Side-chain preferences of an antibody Fv against a helix-turn-helix regulator

A surface that mixes exposed tyrosines and small aliphatic groups with acidic and basic side chains poses a double problem: a binder must cover the nonpolar atoms while compensating any polar group it removes from water. The site considered here, on a helix-turn-helix transcriptional regulator from Pseudomonadota, was such a surface. All structures and effects on binding described below were inferred by computation, and none was observed experimentally.

Target sequence: MEIREVLALNLRNCRQAQELSQEELAHRAEIDRTYISSLERCVYAASIDVLDRLAHVLGVEAADLLRRPDPGAEPAPTSET

Starting antibody Fv: VH: QVQLQESGPGLVKPSETLSLTCTVSGFTVSRWVWHWVRQAPGKGLEWLGVISPGGVTHYNTPFTSRLTISVDTSKNQFSLKLSSVTAADTAVYYCARQSADGLGHWGQGTLVTVSS VL: EIVLTQSPDFQSVTPKEKVTITCRASQSVSKYLHWYQQKPDQSPKLLIKHASELESGIPSRFSGSGSGTDFTLTINSLEAEDAATYYCQQSIKLPFTFGQGTKLEIK

Predicted starting complex, target first:
């Protein structure tokens, strides 16, 4: 799993676990919502500073957003169709 | 009202650096994703590159060695520098803000002519 | 890189006719396909986002459809002010790319 996919998975899971929309996360992080959507779709790379800001809003460490999932864990459903 | 306005020299000599600035009002430049797009006279739109929050850039493949996009948060501006220009770089240059995953706000465009 | 091919390159049309412009992607772009209108000496203007979502302030005679690789922009009753060049653009992956454009002129 590529690192942008790891970030996208962890970001989505942490956000959904706190029942935050992409818009609410973006508002709290002072970042455009479509940028959050783009990270969750693996379009853009994130800087370390942006990663840390997102982690702070989510109440986790930046390292937690980069933690690879356990082998065999299924990602959360992401129906975008 | 969001306003984006390109500024910079309209004439640049071959082999020199084209330098443009987009001045933004109505939005904090560090919060959003910003793009540069150009259009040669009578031609289609060509995407040049993007700068995202935190200063991370991506450039279109033909421009990776010549293009720099940067942000100045104190002036609420973002900029383009294109080095080693030729006549092929003559175009109208647009700055734009990403919205709704497309480019929802555009500057008026500025013509840059590369000529001796 | 994802190539977007528009058809036709040029079309001369009569007012009140229905106009259809297509955009074909070299690989799937899902719904991340957008349409722009550009009048002479003006900046492009976003018309349709996410294949089918009309941008605020755009007349309802414009509509978009498609998903994946095949997309259509429709103008249901052409008005004289719709004479312009139309571009599709994908945002699913970098580099972002535009179609080559479709020029509409009024007969």
């Amino acid at each position: 799993m590529e690192i942008r996919e790891v970030l996208a998975l962890n970001l989505r899971n942490c956000r959904q676990a706190q029942e935050l929309s992409q818009e609410e996360l973006a508002h709290r992080a002072e970042i455009d919502r479509t940028y959050i959507s783009s990270l969750e779709r693996c379009v853009y790379a994130a800087s370390i500073d942006v990663l840390d800001r997102l982690a702070h809003v989510l109440g986790v460490e930046a390292a937690d957003l980069l933690r690879r999932p356990d082998p065999g864990a299924e990602p959360a459903p992401t129906s975008e169709t | 009202q969001v306003q984006l306005q390109e500024s910079g020299p309209g004439l640049v000599k071959p082999s020199e650096t084209l330098s443009l600035t987009c001045t933004v009002s109505g939005f904090t430049v560090s919060r959003w994703v910003w793009h540069w797009v150009r259009q040669a006279p009578g031609k289609g739109l060509e995407w040049l590159g993007v700068i995202s929050p935190g200063g991370v850039t991506h450039y279109n493949t033909p421009f990776t060695s010549r293009l720099t996009i940067s942000v100045d948060t104190s002036k609420n501006q973002f900029s383009l520098k294109l080095s080693s220009v030729t006549a092929a770089d003559t175009a109208v240059y647009y700055c734009a803000r990403q919205s709704a995953d497309g480019l929802g706000h555009w500057g008026q465009g500025t013509l840059v002519t590369v000529s001796s | 890189e994802i190539v977007l091919t528009q058809s036709p390159d040029f079309q001369s049309v009569t007012p009140k006719e229905k106009v259809t412009i297509t955009c074909r992607a070299s690989q799937s772009v899902s719904k991340y396909l957008h349409w722009y209108q550009q009048k002479p000496d003006q900046s492009p203007k976003l018309l349709i986002k996410h294949a089918s979502e009309l941008e605020s302030g755009i007349p309802s005679r414009f509509s978009g459809s498609g998903s994946g690789t095949d997309f259509t922009l429709t103008i249901n009753s052409l008005e004289a002010e719709d004479a312009a060049t139309y571009y599709c653009q994908q945002s699913i992956k970098l580099p972002f790319t535009f179609g080559q454009g479709t020029k509409l002129e009024i007969k």

Residues are numbered sequentially along each chain. Binder residues are labelled heavy or light, and unlabelled residues belong to the target. Each variant was compared with its parent, the best design up to that point.

(1) Heavy V33F replaced a CDR-H1 valine that lay against the target's Y35 and Y44. In the prediction, the mutation appeared to impair binding severely, and the parent was retained. The variant could not be placed reliably on the target, perhaps because the two tyrosines left no room for another ring.

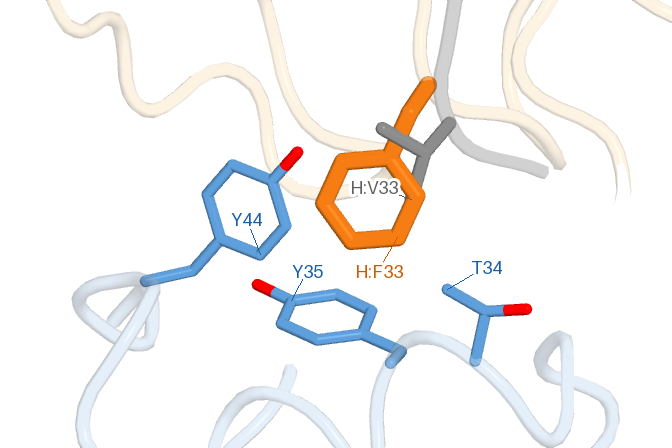
Heavy V33F is shown near T34, Y35 and Y44, with the old side chain gray, the new one orange and target residues blue. In every panel, a dashed line is a polar contact in that particular model; the text follows the consensus of the predictions, so the two can differ.

(2) Heavy P53Q changed a CDR-H2 proline that rested on Y35, in a target helix. Once it was introduced, the Fv became a much weaker predicted binder, and proline was kept. The binding geometry was uncertain, but a flexible, polar glutamine may have sacrificed both a compact nonpolar contact and the loop's rigidity.

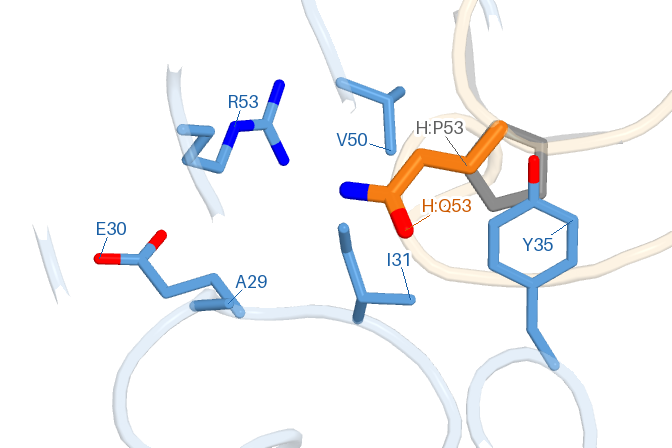
Heavy P53Q is overlaid on the parent's pose near target I31, Y35 and V50.

(3) Heavy R31N altered a CDR-H1 arginine that touched E30 and I31 and shared a backbone-to-backbone hydrogen bond with D32. Assuming the binder acquired it, the complex was expected to be far less stable, so arginine stayed. No dependable arrangement emerged. Asparagine probably lacked the reach and positive charge suited to this acidic loop.

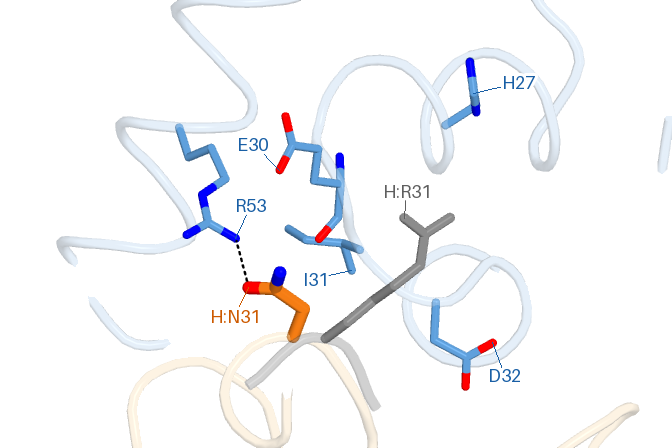
Heavy R31N is shown beside target E30, I31 and D32.

(4) Light L94Y exchanged a CDR-L3 leucine in contact with the target loop residues V43 and Y44. It appeared to impair modelled binding greatly and was discarded. The new contacts could not be established, although a longer, rigid side chain plausibly crowded the loop.

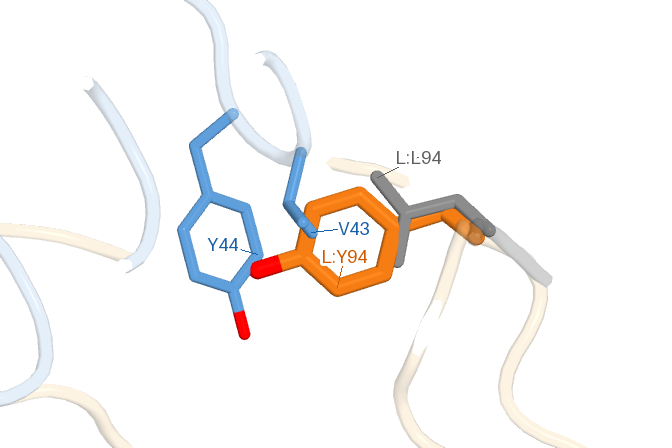
Light L94Y is overlaid on the parent's pose beside target V43 and Y44.

(5) Heavy V33T put a hydroxyl in place of one methyl group of the valine touching Y35 and Y44. With this mutation, the Fv was predicted to bind neither more tightly nor more weakly, and the parent stood. Threonine kept the contact with Y44 but lost that with Y35. Set beside the phenylalanine result, this suggested that size mattered more here than strict hydrophobicity.

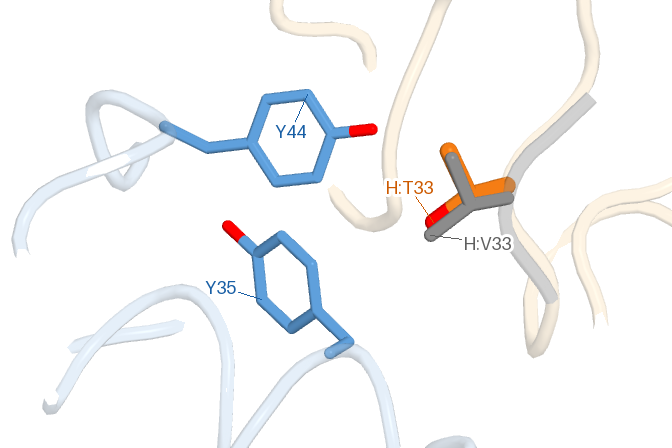
Heavy V33T is shown with target Y35 and Y44.

(6) Light F96Y added a hydroxyl to a CDR-L3 ring that met V43 and Y44. The resulting complex was computed to be less stable, and phenylalanine remained. The model settled on no trustworthy placement. One possible cost was burial of the hydroxyl without a hydrogen-bonding partner.

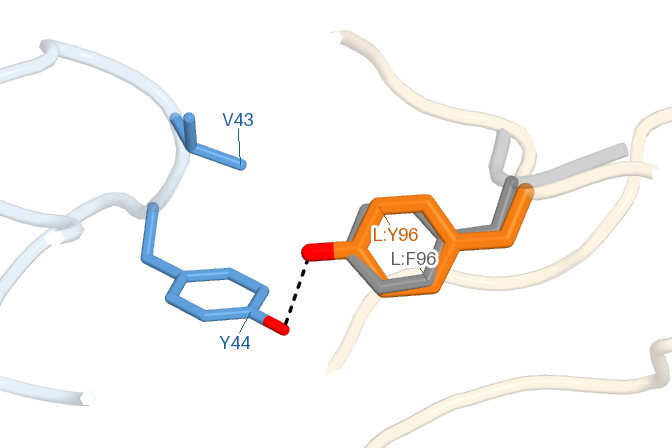
Light F96Y is shown with target V43 and Y44.

(7) Heavy S52Y enlarged a CDR-H2 serine that adjoined Y35. The mutation appeared to impair predicted binding sharply and was not kept. The variant's position on the target was unresolved, and the ring may simply have exceeded the space available.

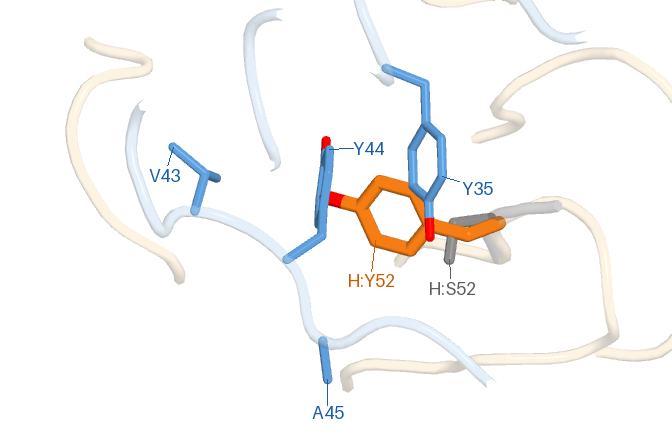
Heavy S52Y is overlaid on the parent's pose near target Y35, Y44 and A45.

(8) Heavy V56Y replaced a CDR-H2 valine lying against A45 and S47. Once it was introduced, the Fv became a far weaker binder in the calculation, so valine was retained. No reliable contacts could be assigned. A loop of such small residues probably approached the binder too closely to admit tyrosine.

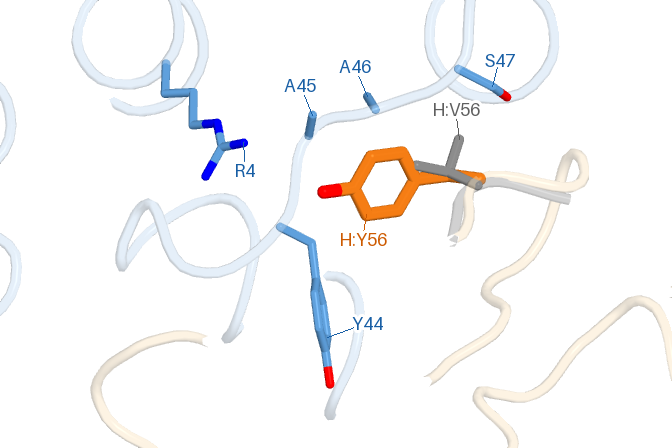
Heavy V56Y is shown near target A45, A46 and S47.

(9) Heavy D101W removed a CDR-H3 aspartate that formed a salt bridge with R41. Assuming the binder acquired it, the complex was predicted to be much less stable, and the parent was unchanged. No well-defined complex was obtained. Loss of the charge pair and the bulk of the indole could both have contributed.

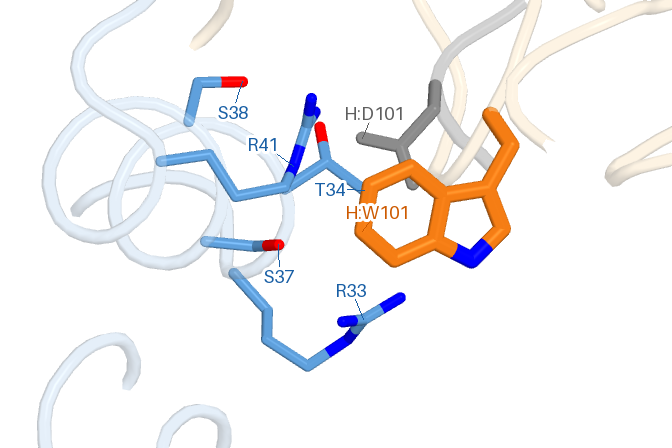
Heavy D101W is overlaid on the parent's pose near target T34, S38 and R41.

(10) Heavy A100D placed a carboxylate at a CDR-H3 position where alanine had only grazed T34. It appeared to improve predicted binding greatly, and the variant became the parent. The aspartate formed a salt bridge with R33. The gain probably came from giving this helical arginine a countercharge, much as heavy D101 did for R41.

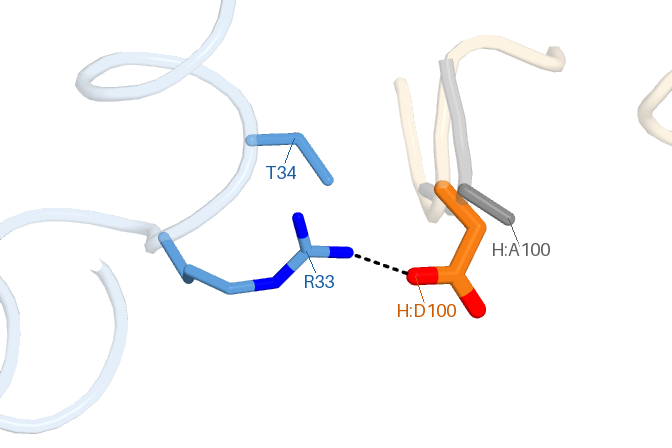
Heavy A100D is shown with target R33 and T34.

(11) Heavy S52V gave the serine position beside Y35 a small, branched, nonpolar side chain. Once it was introduced, the Fv became a tighter predicted binder, and the mutation was carried forward. Valine touched both Y35 and Y44, and the neighbouring heavy P53 gained a contact with I31. A modest increase in nonpolar volume seemed to fill a space too small for tyrosine.

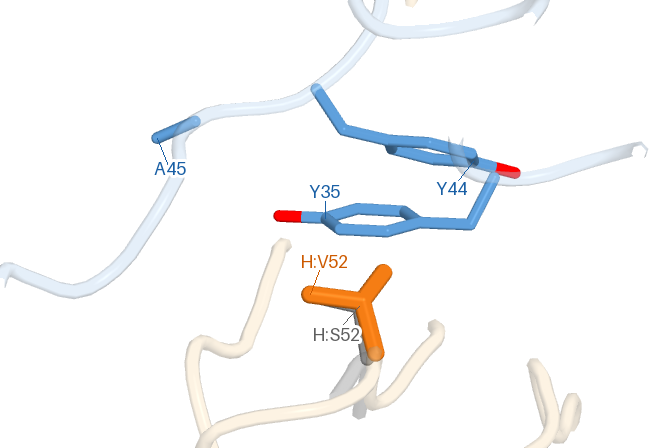
Heavy S52V is shown with target Y35, Y44 and A45.

(12) Heavy Q98R changed a CDR-H3 glutamine that, in this parent, contacted T34 and Y44 and hydrogen-bonded to the latter. With arginine there, the complex was expected to be far less stable, and glutamine was kept. The binding mode was left in doubt. Arginine may have been too long, and its charge unwelcome near the target's R41.

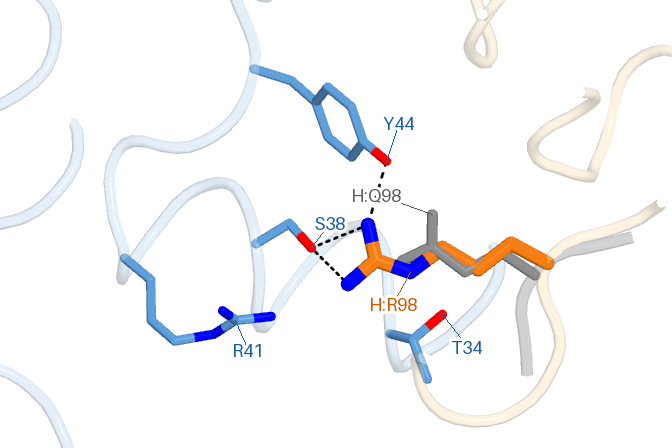
Heavy Q98R is shown among target T34, S38, R41 and Y44.

(13) Heavy Q98H substituted histidine for the same glutamine, the partner of T34 and Y44. It appeared to impair computed binding and was set aside. Histidine preserved both contacts and the hydrogen bond, while heavy P53 lost its contact with I31. The local contacts did not explain the decline, though the more distant loss hinted at a shift in fit.

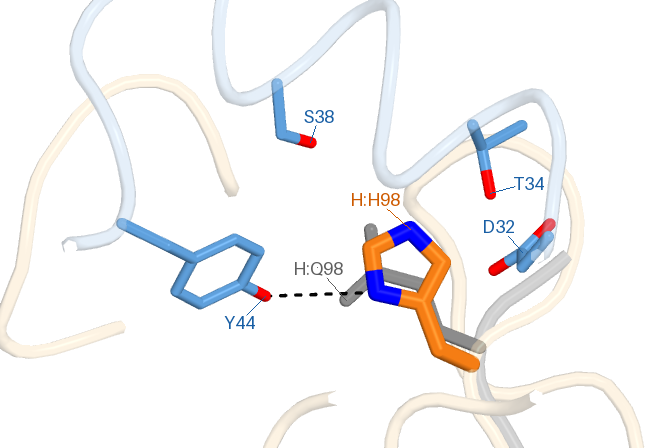
Heavy Q98H is shown among target D32, T34, S38 and Y44.

(14) Heavy V52Y replaced the valine that now spanned Y35 and Y44. Once it was introduced, the Fv became a much weaker binder by prediction, and valine stayed. As when tyrosine replaced serine here, no credible placement resulted, which supported a size limit at this position.

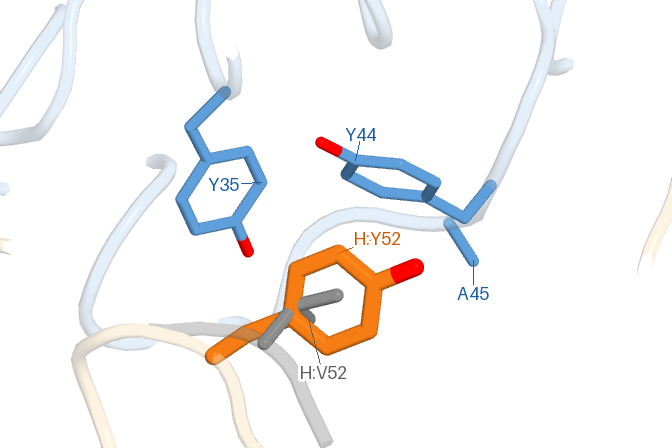
Heavy V52Y is shown with target Y35, Y44 and A45.

(15) Heavy V56F exchanged the valine against A45 and S47 for phenylalanine. Assuming the binder acquired it, the modelled complex would be far less stable, so it was not adopted. The ring reached A45, A46 and S47, but heavy P53 no longer met I31. Since tyrosine had also fared poorly, aromatic bulk was a likelier cause than the hydroxyl.

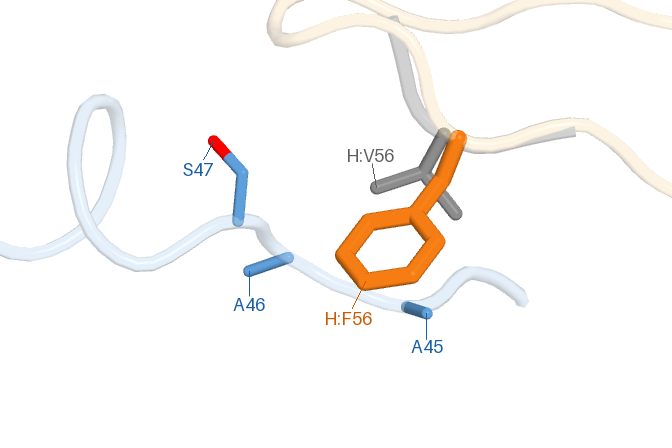
Heavy V56F is shown beside target A45, A46 and S47.

(16) Heavy W32S shrank a CDR-H1 tryptophan that leaned on D32. The mutation appeared to improve predicted binding and was carried forward. Serine hydrogen-bonded to D32, and heavy R97 gained a salt bridge with the same aspartate. Heavy R31 formed a salt bridge with E30 while losing contact with I31. Removing the indole probably let polar partners reach carboxylates that it had served poorly.

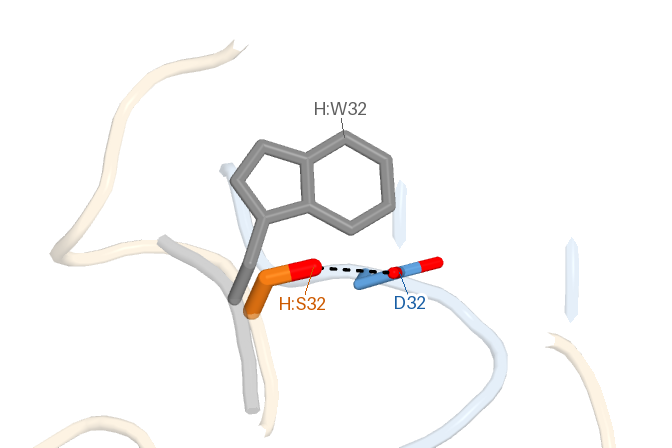
Heavy W32S is shown beside target D32.

The best design combined heavy A100D, S52V and W32S with an unchanged light chain. It was predicted to bind far better than the starting Fv, and its interface was modelled with confidence.

Final sequence: VH: QVQLQESGPGLVKPSETLSLTCTVSGFTVSRSVWHWVRQAPGKGLEWLGVIVPGGVTHYNTPFTSRLTISVDTSKNQFSLKLSSVTAADTAVYYCARQSDDGLGHWGQGTLVTVSS VL: EIVLTQSPDFQSVTPKEKVTITCRASQSVSKYLHWYQQKPDQSPKLLIKHASELESGIPSRFSGSGSGTDFTLTINSLEAEDAATYYCQQSIKLPFTFGQGTKLEIK

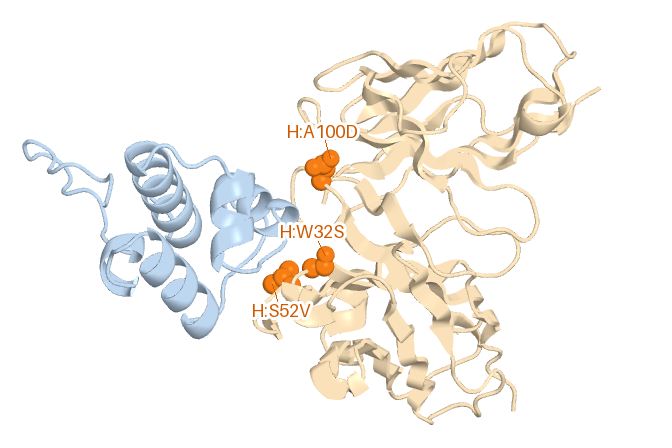
The whole final complex is shown with the target pale blue, the binder pale orange and the side chains of heavy S32, V52 and D100 as orange spheres.

Taken together, the predictions favored a closely fitted nonpolar centre flanked by complementary charges. Around the target's Y35 and Y44, they preferred compact side chains: valine or threonine at heavy 33, valine at heavy 52 and proline at heavy 53. Light L94 and light F96 covered V43 and Y44, heavy V56 suited the loop from A45 to S47, and glutamine was the preferred hydrogen-bonding partner for Y44 at heavy 98. Heavy V50 and heavy H58 also touched Y44 but were not varied.

Among the charged groups, the predictions favored aspartates at heavy 100 and 101 opposite R33 and R41. The acidic E30 and D32 were best met by arginine at heavy 31 and a small hydrogen-bond donor at heavy 32, supported by heavy R97. The changes to avoid were aromatic rings at heavy 33, 52 and 56, tyrosine at light 94 or 96, glutamine at heavy 53, arginine or histidine at heavy 98, and replacements that gave up the charge at heavy 31 or 101.